Fitting an antibody to a leucine-rich repeat protein from Leyella stercorea

This site poses a mixed chemical problem. Its loops set tryptophans, which offer broad nonpolar faces, among acidic side chains that need water or a polar partner. An antibody Fv has to accommodate both.

Target sequence: MFNKDKTTLIAYISKEKNYIIPNSVTNIGDGAFWDCESLTSINIPDGVTNIGNGAFLGCKLLTNINIPDGVTNIGNAAFCGCESLTSINIPNSVTAIGNWAFEECKNLPSKTKSDIINRFGKEAFDS

Starting Fv: VH: EVQLVESGGGLVQPGGSLRLSCAASGFTSSRLAFHWVRQAPGKGLEWVASIYDAYGMTSYADSVKGRFTISADTSKNTAYLQMNSLRAEDTAVYYCARNSKRISRSYLQYLAYWGQGTLVTVSS VL: DIQMTQSPSSLSASVGDRVTITCRASQSVGNKLAWYQQKPGKAPKLLIYSATNLHSGVPSRFSGSRSGTDFTLTISSLQPEDFATYYCQQAVGGLVTFGQGTKVEIK

Structure prediction before any mutation:
């Protein structure tokens, strides 16, 4: 589901393991993939600048995600409950990460967690 | 002891406005959600709105989008439902509900605690 | 929108009967489904969460099960206090959708 000009992805509810986000999308909306529990991978289009609050909340089978250069904001709880996530690269363009953005990301390596905490603070994982 | 107390119900004319409050006590976590569920006389349960204030997220039933606004004051442990442009079909008992005291995201939409309800009647 | 379709809309049963109520989701909700009991003039009570988990204080004669998008509430031996209306509710993605309800009446 999209806004009128298809620049914001508002909601996706599907059984698919993979979904292709249209290249027109510049904003992954709040809760866009909330509880998409079958999703194992996703490609975020290069034009995206914002990943909203809870955008991937509860994507428990998501194993990796590439955040494109140009993203400036990752919202509160954006990847909360991505329990299978083993890697994420957060580009230098990201200046803000919300509270609990990576809470319950049980499989992130210790070094990845430390790097995120050094850049953004421990609030990204808990309060 | 957990308690939810709704208030603000009453009789209002079509096109009017009303503000409901839900005062919660006995809850210790700021990450619990508030939910409004209504039930028209003799009818089933209809979800109205939810607020996940700690995450900055709200959601609304299609029937109330653009007319109703849910908000919360976490310092007072209170939720509000601002109801504008009221219609006869909005006549119902309005319940406030909350998820379990657990903090986990897995339990935010399971309505473990309910208030007594407050009646809203929209009639000319 | 996810629709939750309950069946039957009502049923009549005797004390001691095994009662089964079904709820079908219009699309996948995983196991994010709850069941509620409501008696006249009272607020609903949570019975089952996560499709199969019994809420604290709920008698063990209540159970929930899932097959794909079909969900079942079972009362293994109906008791006098179980005459009520039962609702299913999906809990996916910040939405909360109730079924239409199933009224269980004394035969």
């Amino acid at each position: 589901m999209f806004n009128k000009d298809k620049t914001t992805l508002i909601a996706y509810i599907s059984k698919e393991k993979n979904y292709i986000i249209p290249n027109s999308v510049t904003n992954i909306g709040d809760g866009a993939f909330w509880d998409c529990e079958s999703l194992t991978s996703i490609n975020i289009p290069d034009g995206v600048t914002n990943i909203g609050n809870g955008a991937f909340l509860g994507c428990k089978l998501l194993t990796n995600i590439n955040i494109p250069d140009g993203v400036t904001n990752i919202g509160n709880a954006a990847f909360c409950g991505c329990e299978s996530l083993t890697s994420i690269n957060i580009p230098n363009s990201v200046t803000a990460i919300g509270n609990w953005a990576f809470e319950e990301c049980k499989n992130l390596p210790s070094k990845t967690k430390s790097d995120i905490i050094n850049r953004f603070g421990k609030e990204a994982f808990d309060s | 002891e957990v308690q939810l107390v709704e208030s603000g119900g009453g009789l209002v004319q079509p096109g009017g406005s009303l503000r409901l409050s839900c005062a919660a006590s006995g809850f210790t976590s700021s990450r619990l959600a508030f939910h409004w569920v209504r039930q028209a006389p003799g009818k089933g349960l209809e979800w109205v709105a939810s607020i996940y204030d700690a995450y900055g997220m709200t959601s609304y039933a299609d029937s109330v989008k653009g007319r109703f606004t849910i908000s919360a004051d976490t310092s007072k442990n209170t939720a509000y439902l601002q109801m504008n442009s009221l219609r006869a079909e909005d006549t119902a008992v309005y319940y406030c509900a909350r998820n379990s005291k657990r903090i986990s995201r897995s339990y935010l939409q399971y309505l473990a605690y309910w208030g007594q309800g407050t009646l809203v009647t929209v009639s000319s | 929108d996810i629709q939750m379709t309950q069946s039957p809309s009502s049923l009549s049963a005797s004390v001691g009967d095994r009662v089964t109520i079904t709820c079908r989701a219009s699309q996948s909700v995983g196991n994010k489904l709850a069941w509620y009991q409501q008696k006249p003039g009272k607020a609903p009570k949570l019975l089952i969460y996560s499709a199969t988990n019994l809420h604290s204080g709920v008698p063990s004669r209540f159970s929930g099960s899932r097959s794909g998008t079909d969900f079942t509430l079972t009362i293994s031996s109906l008791q006098p206090e179980d005459f009520a209306t039962y609702y299913c509710q999906q809990a996916v993605g910040g939405l909360v959708t109730f079924g239409q309800g199933t009224k269980v009446e004394i035969k």

Every structure and binding effect here is computed, not measured. Binder residues carry HC or LC for heavy or light chain, numbered sequentially along each, and unprefixed residues belong to the target. Each mutant is compared with the parent sequence, the best design so far.

Problem: Does HC R105K + LC G93L make this a better binder?

Solution: No, it is predicted to be far worse. HC Arg105, in CDR-H3, bridges Glu83 and Glu104 and hydrogen-bonds to the Gly81 backbone. Lysine keeps the charge but pairs with Glu103 and Glu104. In CDR-L3, leucine trades the LC Gly93 backbone bond to Asp35 for contact with Ile13. The Fv shifts, pulling CDR-H2 off Trp100.

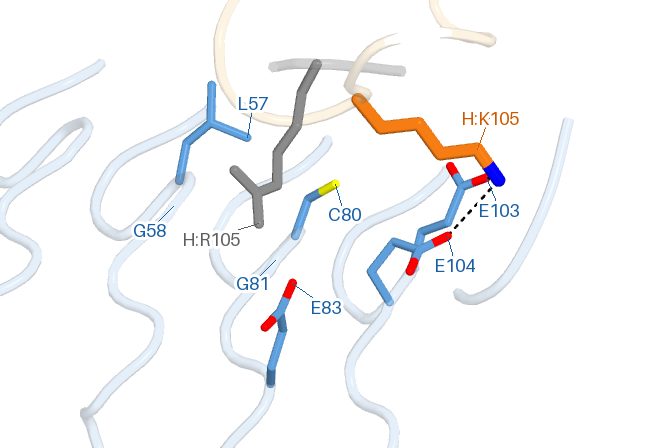
HC R105K near Glu83, Glu103 and Glu104, with the old side chain gray, the new one orange and target residues blue. Dashes in these pictures mark polar contacts in a single prediction; some don't hold up in repeat predictions, and the text doesn't count them.

Problem: Does HC Y55K + LC G94N weaken or strengthen association?

Solution: It weakens predicted association greatly. HC Tyr55, in CDR-H2, rests against Ala77 and Trp100, while LC Gly94 grazes Trp34. The mutant has no reliable pose, though lysine is plausibly a poor substitute for a flat ring.

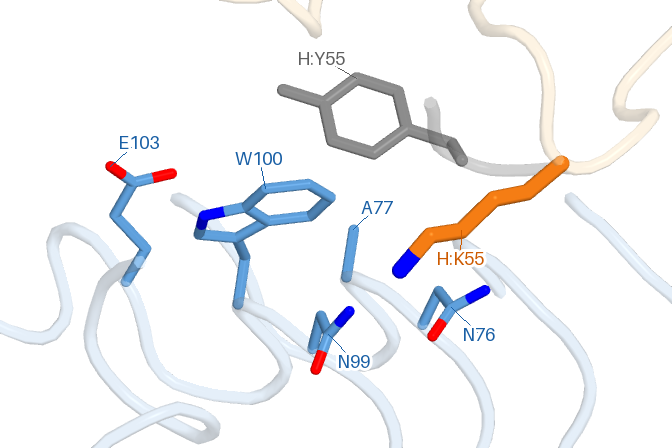
HC Y55K laid onto the parent's pose, near Ala77 and Trp100.

Problem: How is binding affected by HC G56Y + HC M57T?

Solution: Very negatively, in the prediction. HC Gly56 skims Asp30 and Asn53, and HC Met57 lies across Trp34, Asn53 and Gly54. No dependable pose emerges. Threonine may be too short to replace methionine, or tyrosine may strain the loop.

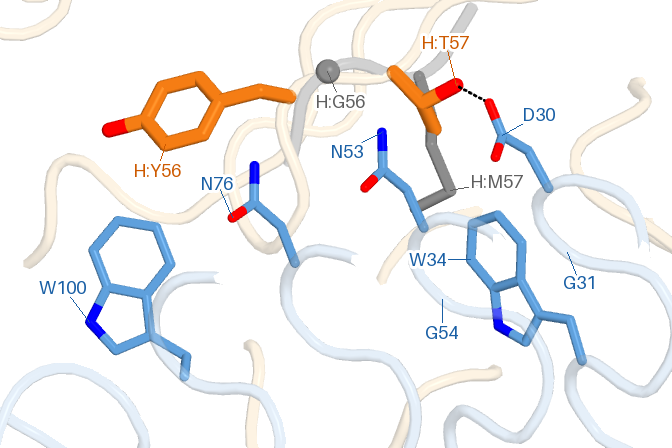
HC G56Y + HC M57T near Asp30, Trp34 and Asn53.

Problem: Could you tell me whether HC Y55N + LC G94I improves affinity?

Solution: No, predicted affinity drops sharply. The ring beside Trp100 is gone and LC Gly94 gains a side chain, but the pose is too uncertain to show which matters.

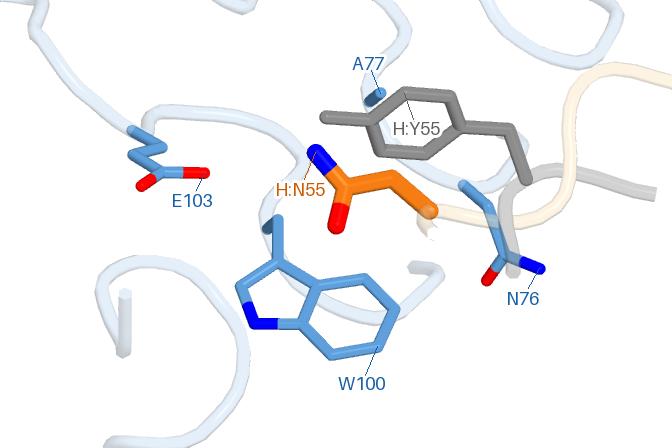
HC Y55N near Ala77 and Trp100.

Problem: Is HC R31L + HC R105L better than the parent sequence, worse, or the same?

Solution: Worse, as modelled. In CDR-H1, HC Leu31 keeps arginine's contact with Trp100 but loses its salt bridge to Glu103. HC Leu105 touches Cys80 and Glu103, giving up the Glu83 and Glu104 bridges. Removing positive charge from this acidic edge probably hurts.

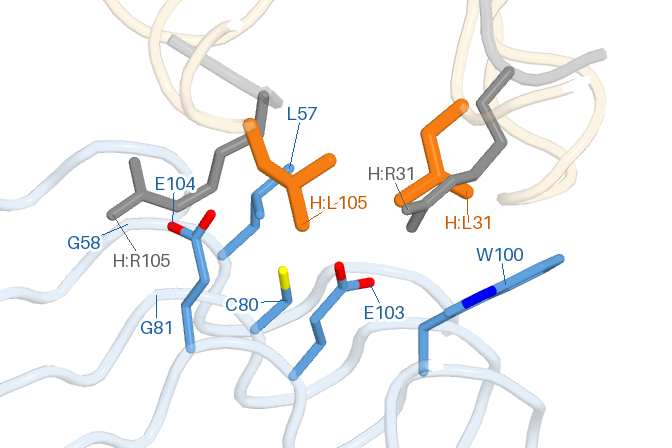
HC R31L + HC R105L near Cys80, Trp100, Glu103 and Glu104.

Problem: Does HC Y52N + HC M57F retain less affinity than the parent sequence?

Solution: Yes, it is expected to retain less. HC Tyr52 leans on Trp34, whereas asparagine finds no lasting partner. HC Phe57 extends methionine's reach to Asp30 and Gly31, but the Fv shifts and HC Tyr55 loses its backbone bond to Asn53. Wider contact apparently fails to compensate.

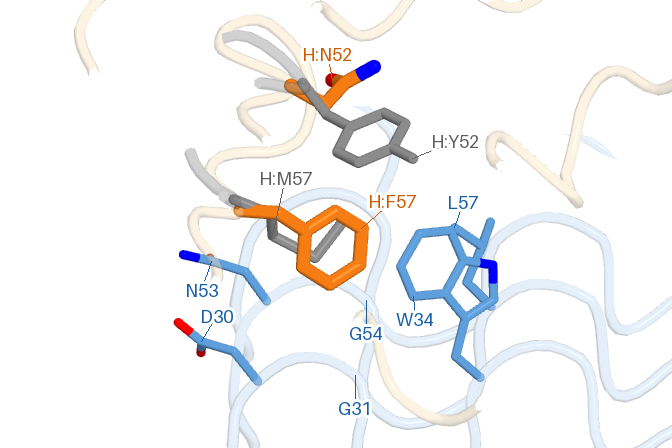
HC Y52N + HC M57F near Asp30, Gly31 and Trp34.

Problem: Does HC Y52F + LC G94N make a better binder?

Solution: No, the prediction is a worse one. Phenylalanine preserves the Trp34 contact, and asparagine now presses against that ring too. However, the Fv moves, separating HC Arg31 from Trp100. Either the missing hydroxyl or the added bulk could be responsible.

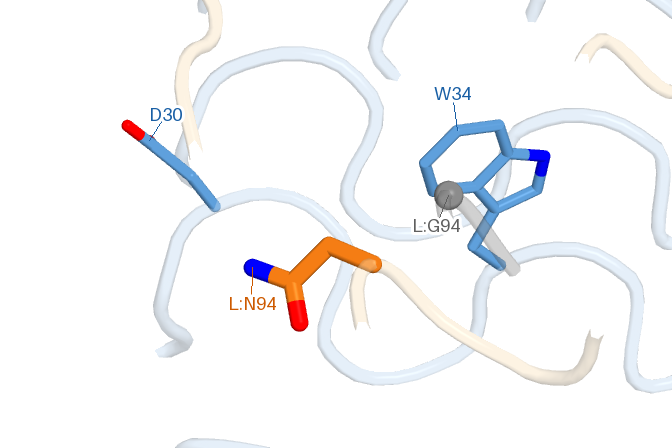
LC G94N near Asp30 and Trp34.

Problem: Does LC K32S + LC G93F weaken or strengthen association?

Solution: It weakens modelled association considerably. LC Lys32, in CDR-L1, touches Asp35 and bridges Glu37, while the short, neutral serine only brushes Lys15. Phenylalanine reaches Gly31 and Trp34 but forfeits glycine's bond to Asp35. The pose changes and CDR-H2 again leaves Trp100, suggesting these polar contacts help position the Fv.

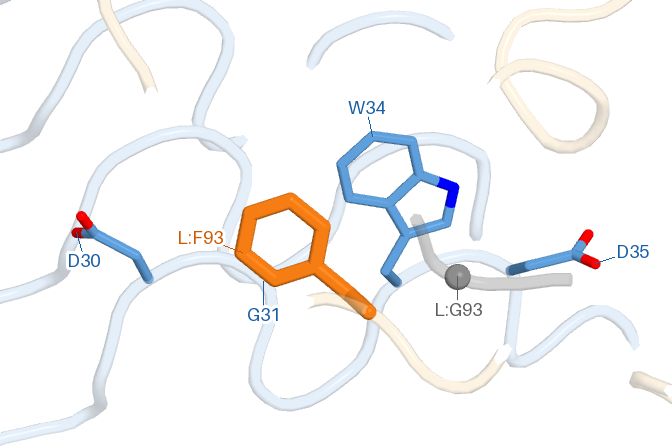
LC G93F near Gly31, Trp34 and Asp35.

Problem: How is binding affected by HC G56D + HC M57Q?

Solution: Predicted binding suffers badly. No pose is trustworthy, but aspartate would bring like charge toward Asp30, and glutamine would put a polar amide where methionine covers Trp34.

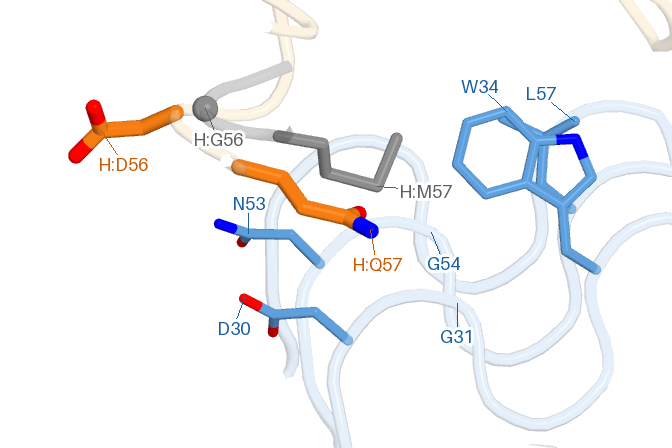
HC G56D + HC M57Q near Asp30, Trp34 and Asn53.

Problem: Does HC G56Y + LC G94E improve affinity?

Solution: No, computed affinity falls steeply. Despite its size, tyrosine only grazes Asp30, Asn53 and Asn76. Glutamate meets Trp34, adding negative charge to an acidic neighborhood. Elsewhere, HC Arg105 loses Glu83 and LC Lys32 loses its close fit with Asp35.

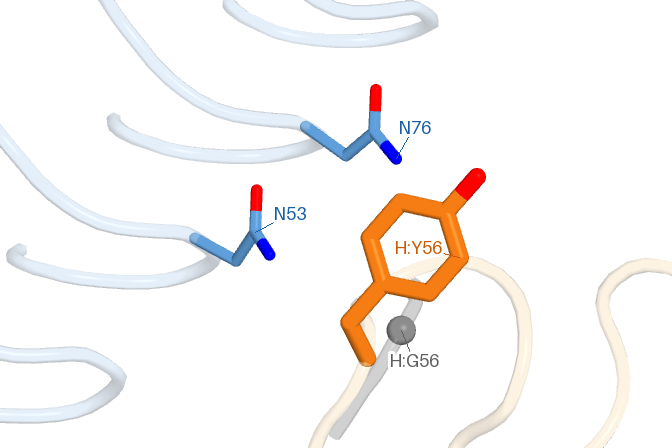
HC G56Y near Asn53 and Asn76.

Problem: Is HC Y55N + LC V92K better, worse, or the same?

Solution: Much worse, by prediction. LC Val92, in CDR-L3, only just reaches Asp35, and an unresolved pose hides what lysine does there. Every mutant lacking the HC Tyr55 ring has lost a clear pose, which implicates that ring, although each carries a second substitution.

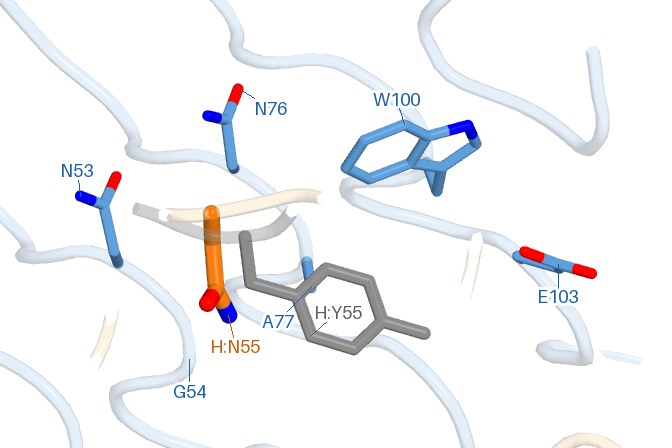
HC Y55N near Asn53, Ala77 and Trp100.

Problem: Does HC M57L + LC N53S retain less affinity than the parent sequence?

Solution: No, it is predicted to hold more. Leucine keeps methionine's contacts with Trp34, Asn53 and Gly54 and adds Asp30. LC position 53, in CDR-L2, makes no persistent contact either way. A snug fit by the branched, nonpolar leucine is the likelier explanation, though it is not tested alone. Both substitutions enter the parent sequence.

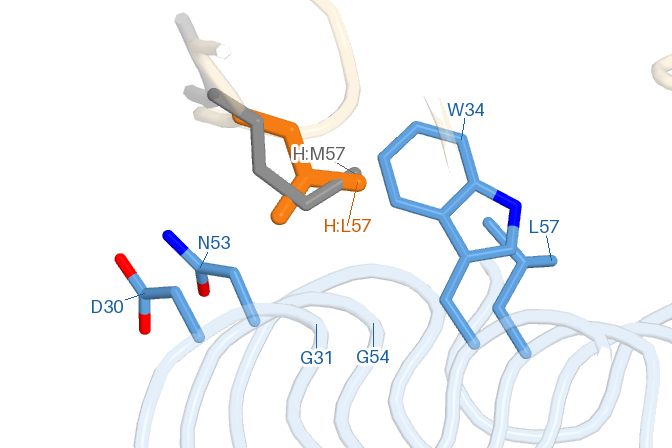
HC M57L near Asp30, Trp34, Asn53 and Gly54.

Problem: Does HC Y55F + HC R105L make a better binder?

Solution: No, a worse one in the model. Phenylalanine keeps Ala77 and Trp100 and makes a backbone bond to Asn53, so those contacts need no hydroxyl. Leucine touches Cys80 and Glu103 and bonds to Glu104 through its backbone, but loses arginine's salt bridges, the more evident cost.

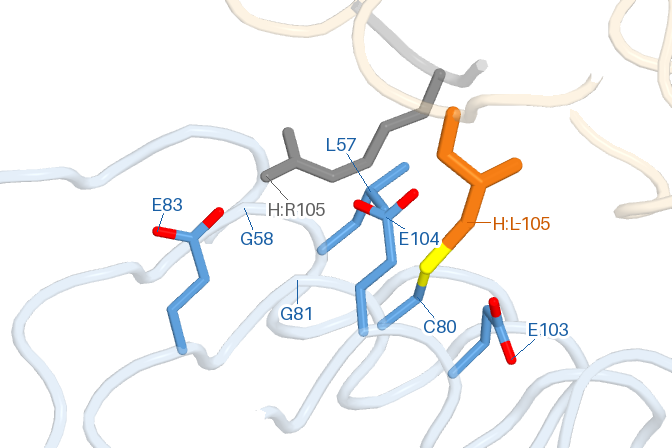
HC R105L near Cys80, Glu83 and Glu104.

Problem: Does HC Q109L + LC V92R weaken or strengthen association?

Solution: It strengthens predicted association. HC position 109, in CDR-H3, has no stable target contact before or after. LC Arg92 replaces a slight touch on Asp35 with a position near the like-charged Lys15. The Fv shifts, and HC Arg105 loses its salt bridges. These contacts do not explain the gain. Both substitutions are carried forward.

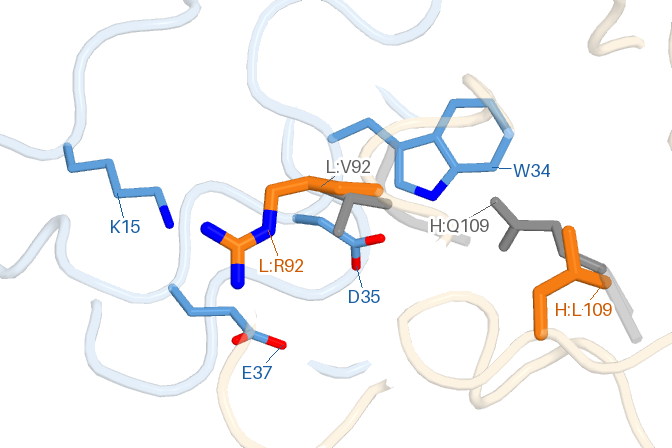
HC Q109L + LC V92R near Lys15, Asp35 and Glu37.

Problem: How is binding affected by HC A54G + LC R92L?

Solution: Negatively, according to the prediction. HC Ala54, in CDR-H2, sits against Trp100, which glycine scarcely reaches. Leucine removes the like-charge pairing with Lys15 and contacts Asp35, but cannot complement that acid's charge. The lost methyl group or the lost charge may be the cause.

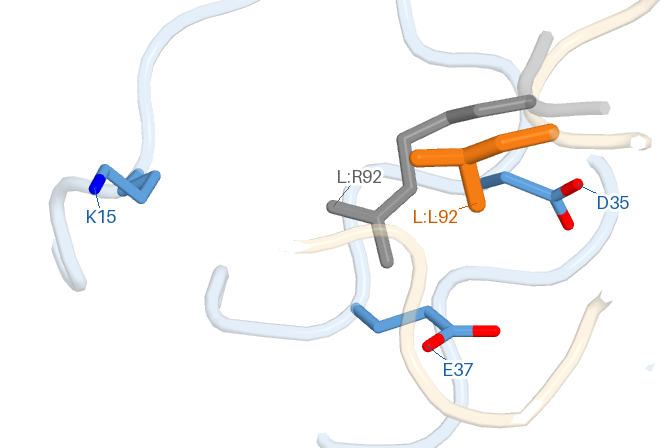
LC R92L near Lys15, Asp35 and Glu37.

The best design overall carries HC M57L + HC Q109L + LC N53S + LC V92R. It is predicted to bind better than the start, with a confidently modelled interface.

Final Fv: VH: EVQLVESGGGLVQPGGSLRLSCAASGFTSSRLAFHWVRQAPGKGLEWVASIYDAYGLTSYADSVKGRFTISADTSKNTAYLQMNSLRAEDTAVYYCARNSKRISRSYLLYLAYWGQGTLVTVSS VL: DIQMTQSPSSLSASVGDRVTITCRASQSVGNKLAWYQQKPGKAPKLLIYSATSLHSGVPSRFSGSRSGTDFTLTISSLQPEDFATYYCQQARGGLVTFGQGTKVEIK

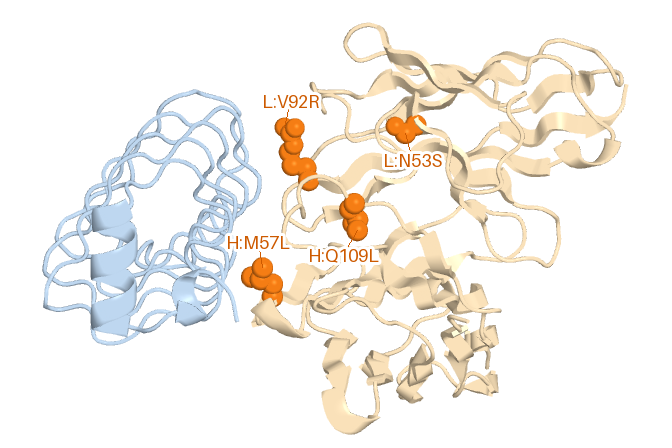
The final complex, with the target pale blue, the binder pale orange and side chains that differ from the start as orange spheres.

The predictions favor covering both tryptophans: HC Tyr52 and an aliphatic HC Leu57 at Trp34, and HC Ala54 and an aromatic HC position 55 at Trp100. They favor positive side chains beside the acids, with HC Arg31 bridging Glu103 and LC Lys32 bridging Asp35 and Glu37. Arginine also fares best at LC position 92 and HC position 105, though the latter's salt bridges are absent from the final pose.

Glycine is favored at HC position 56 and LC position 93, whose backbones bond to Asn53 and Asp35 in the final design, and at LC position 94. Since all substitutions come in pairs, these preferences are inferences. The predictions argue against enlarging those glycines, replacing the CDR-H2 rings with polar side chains, or stripping positive charge from the interface.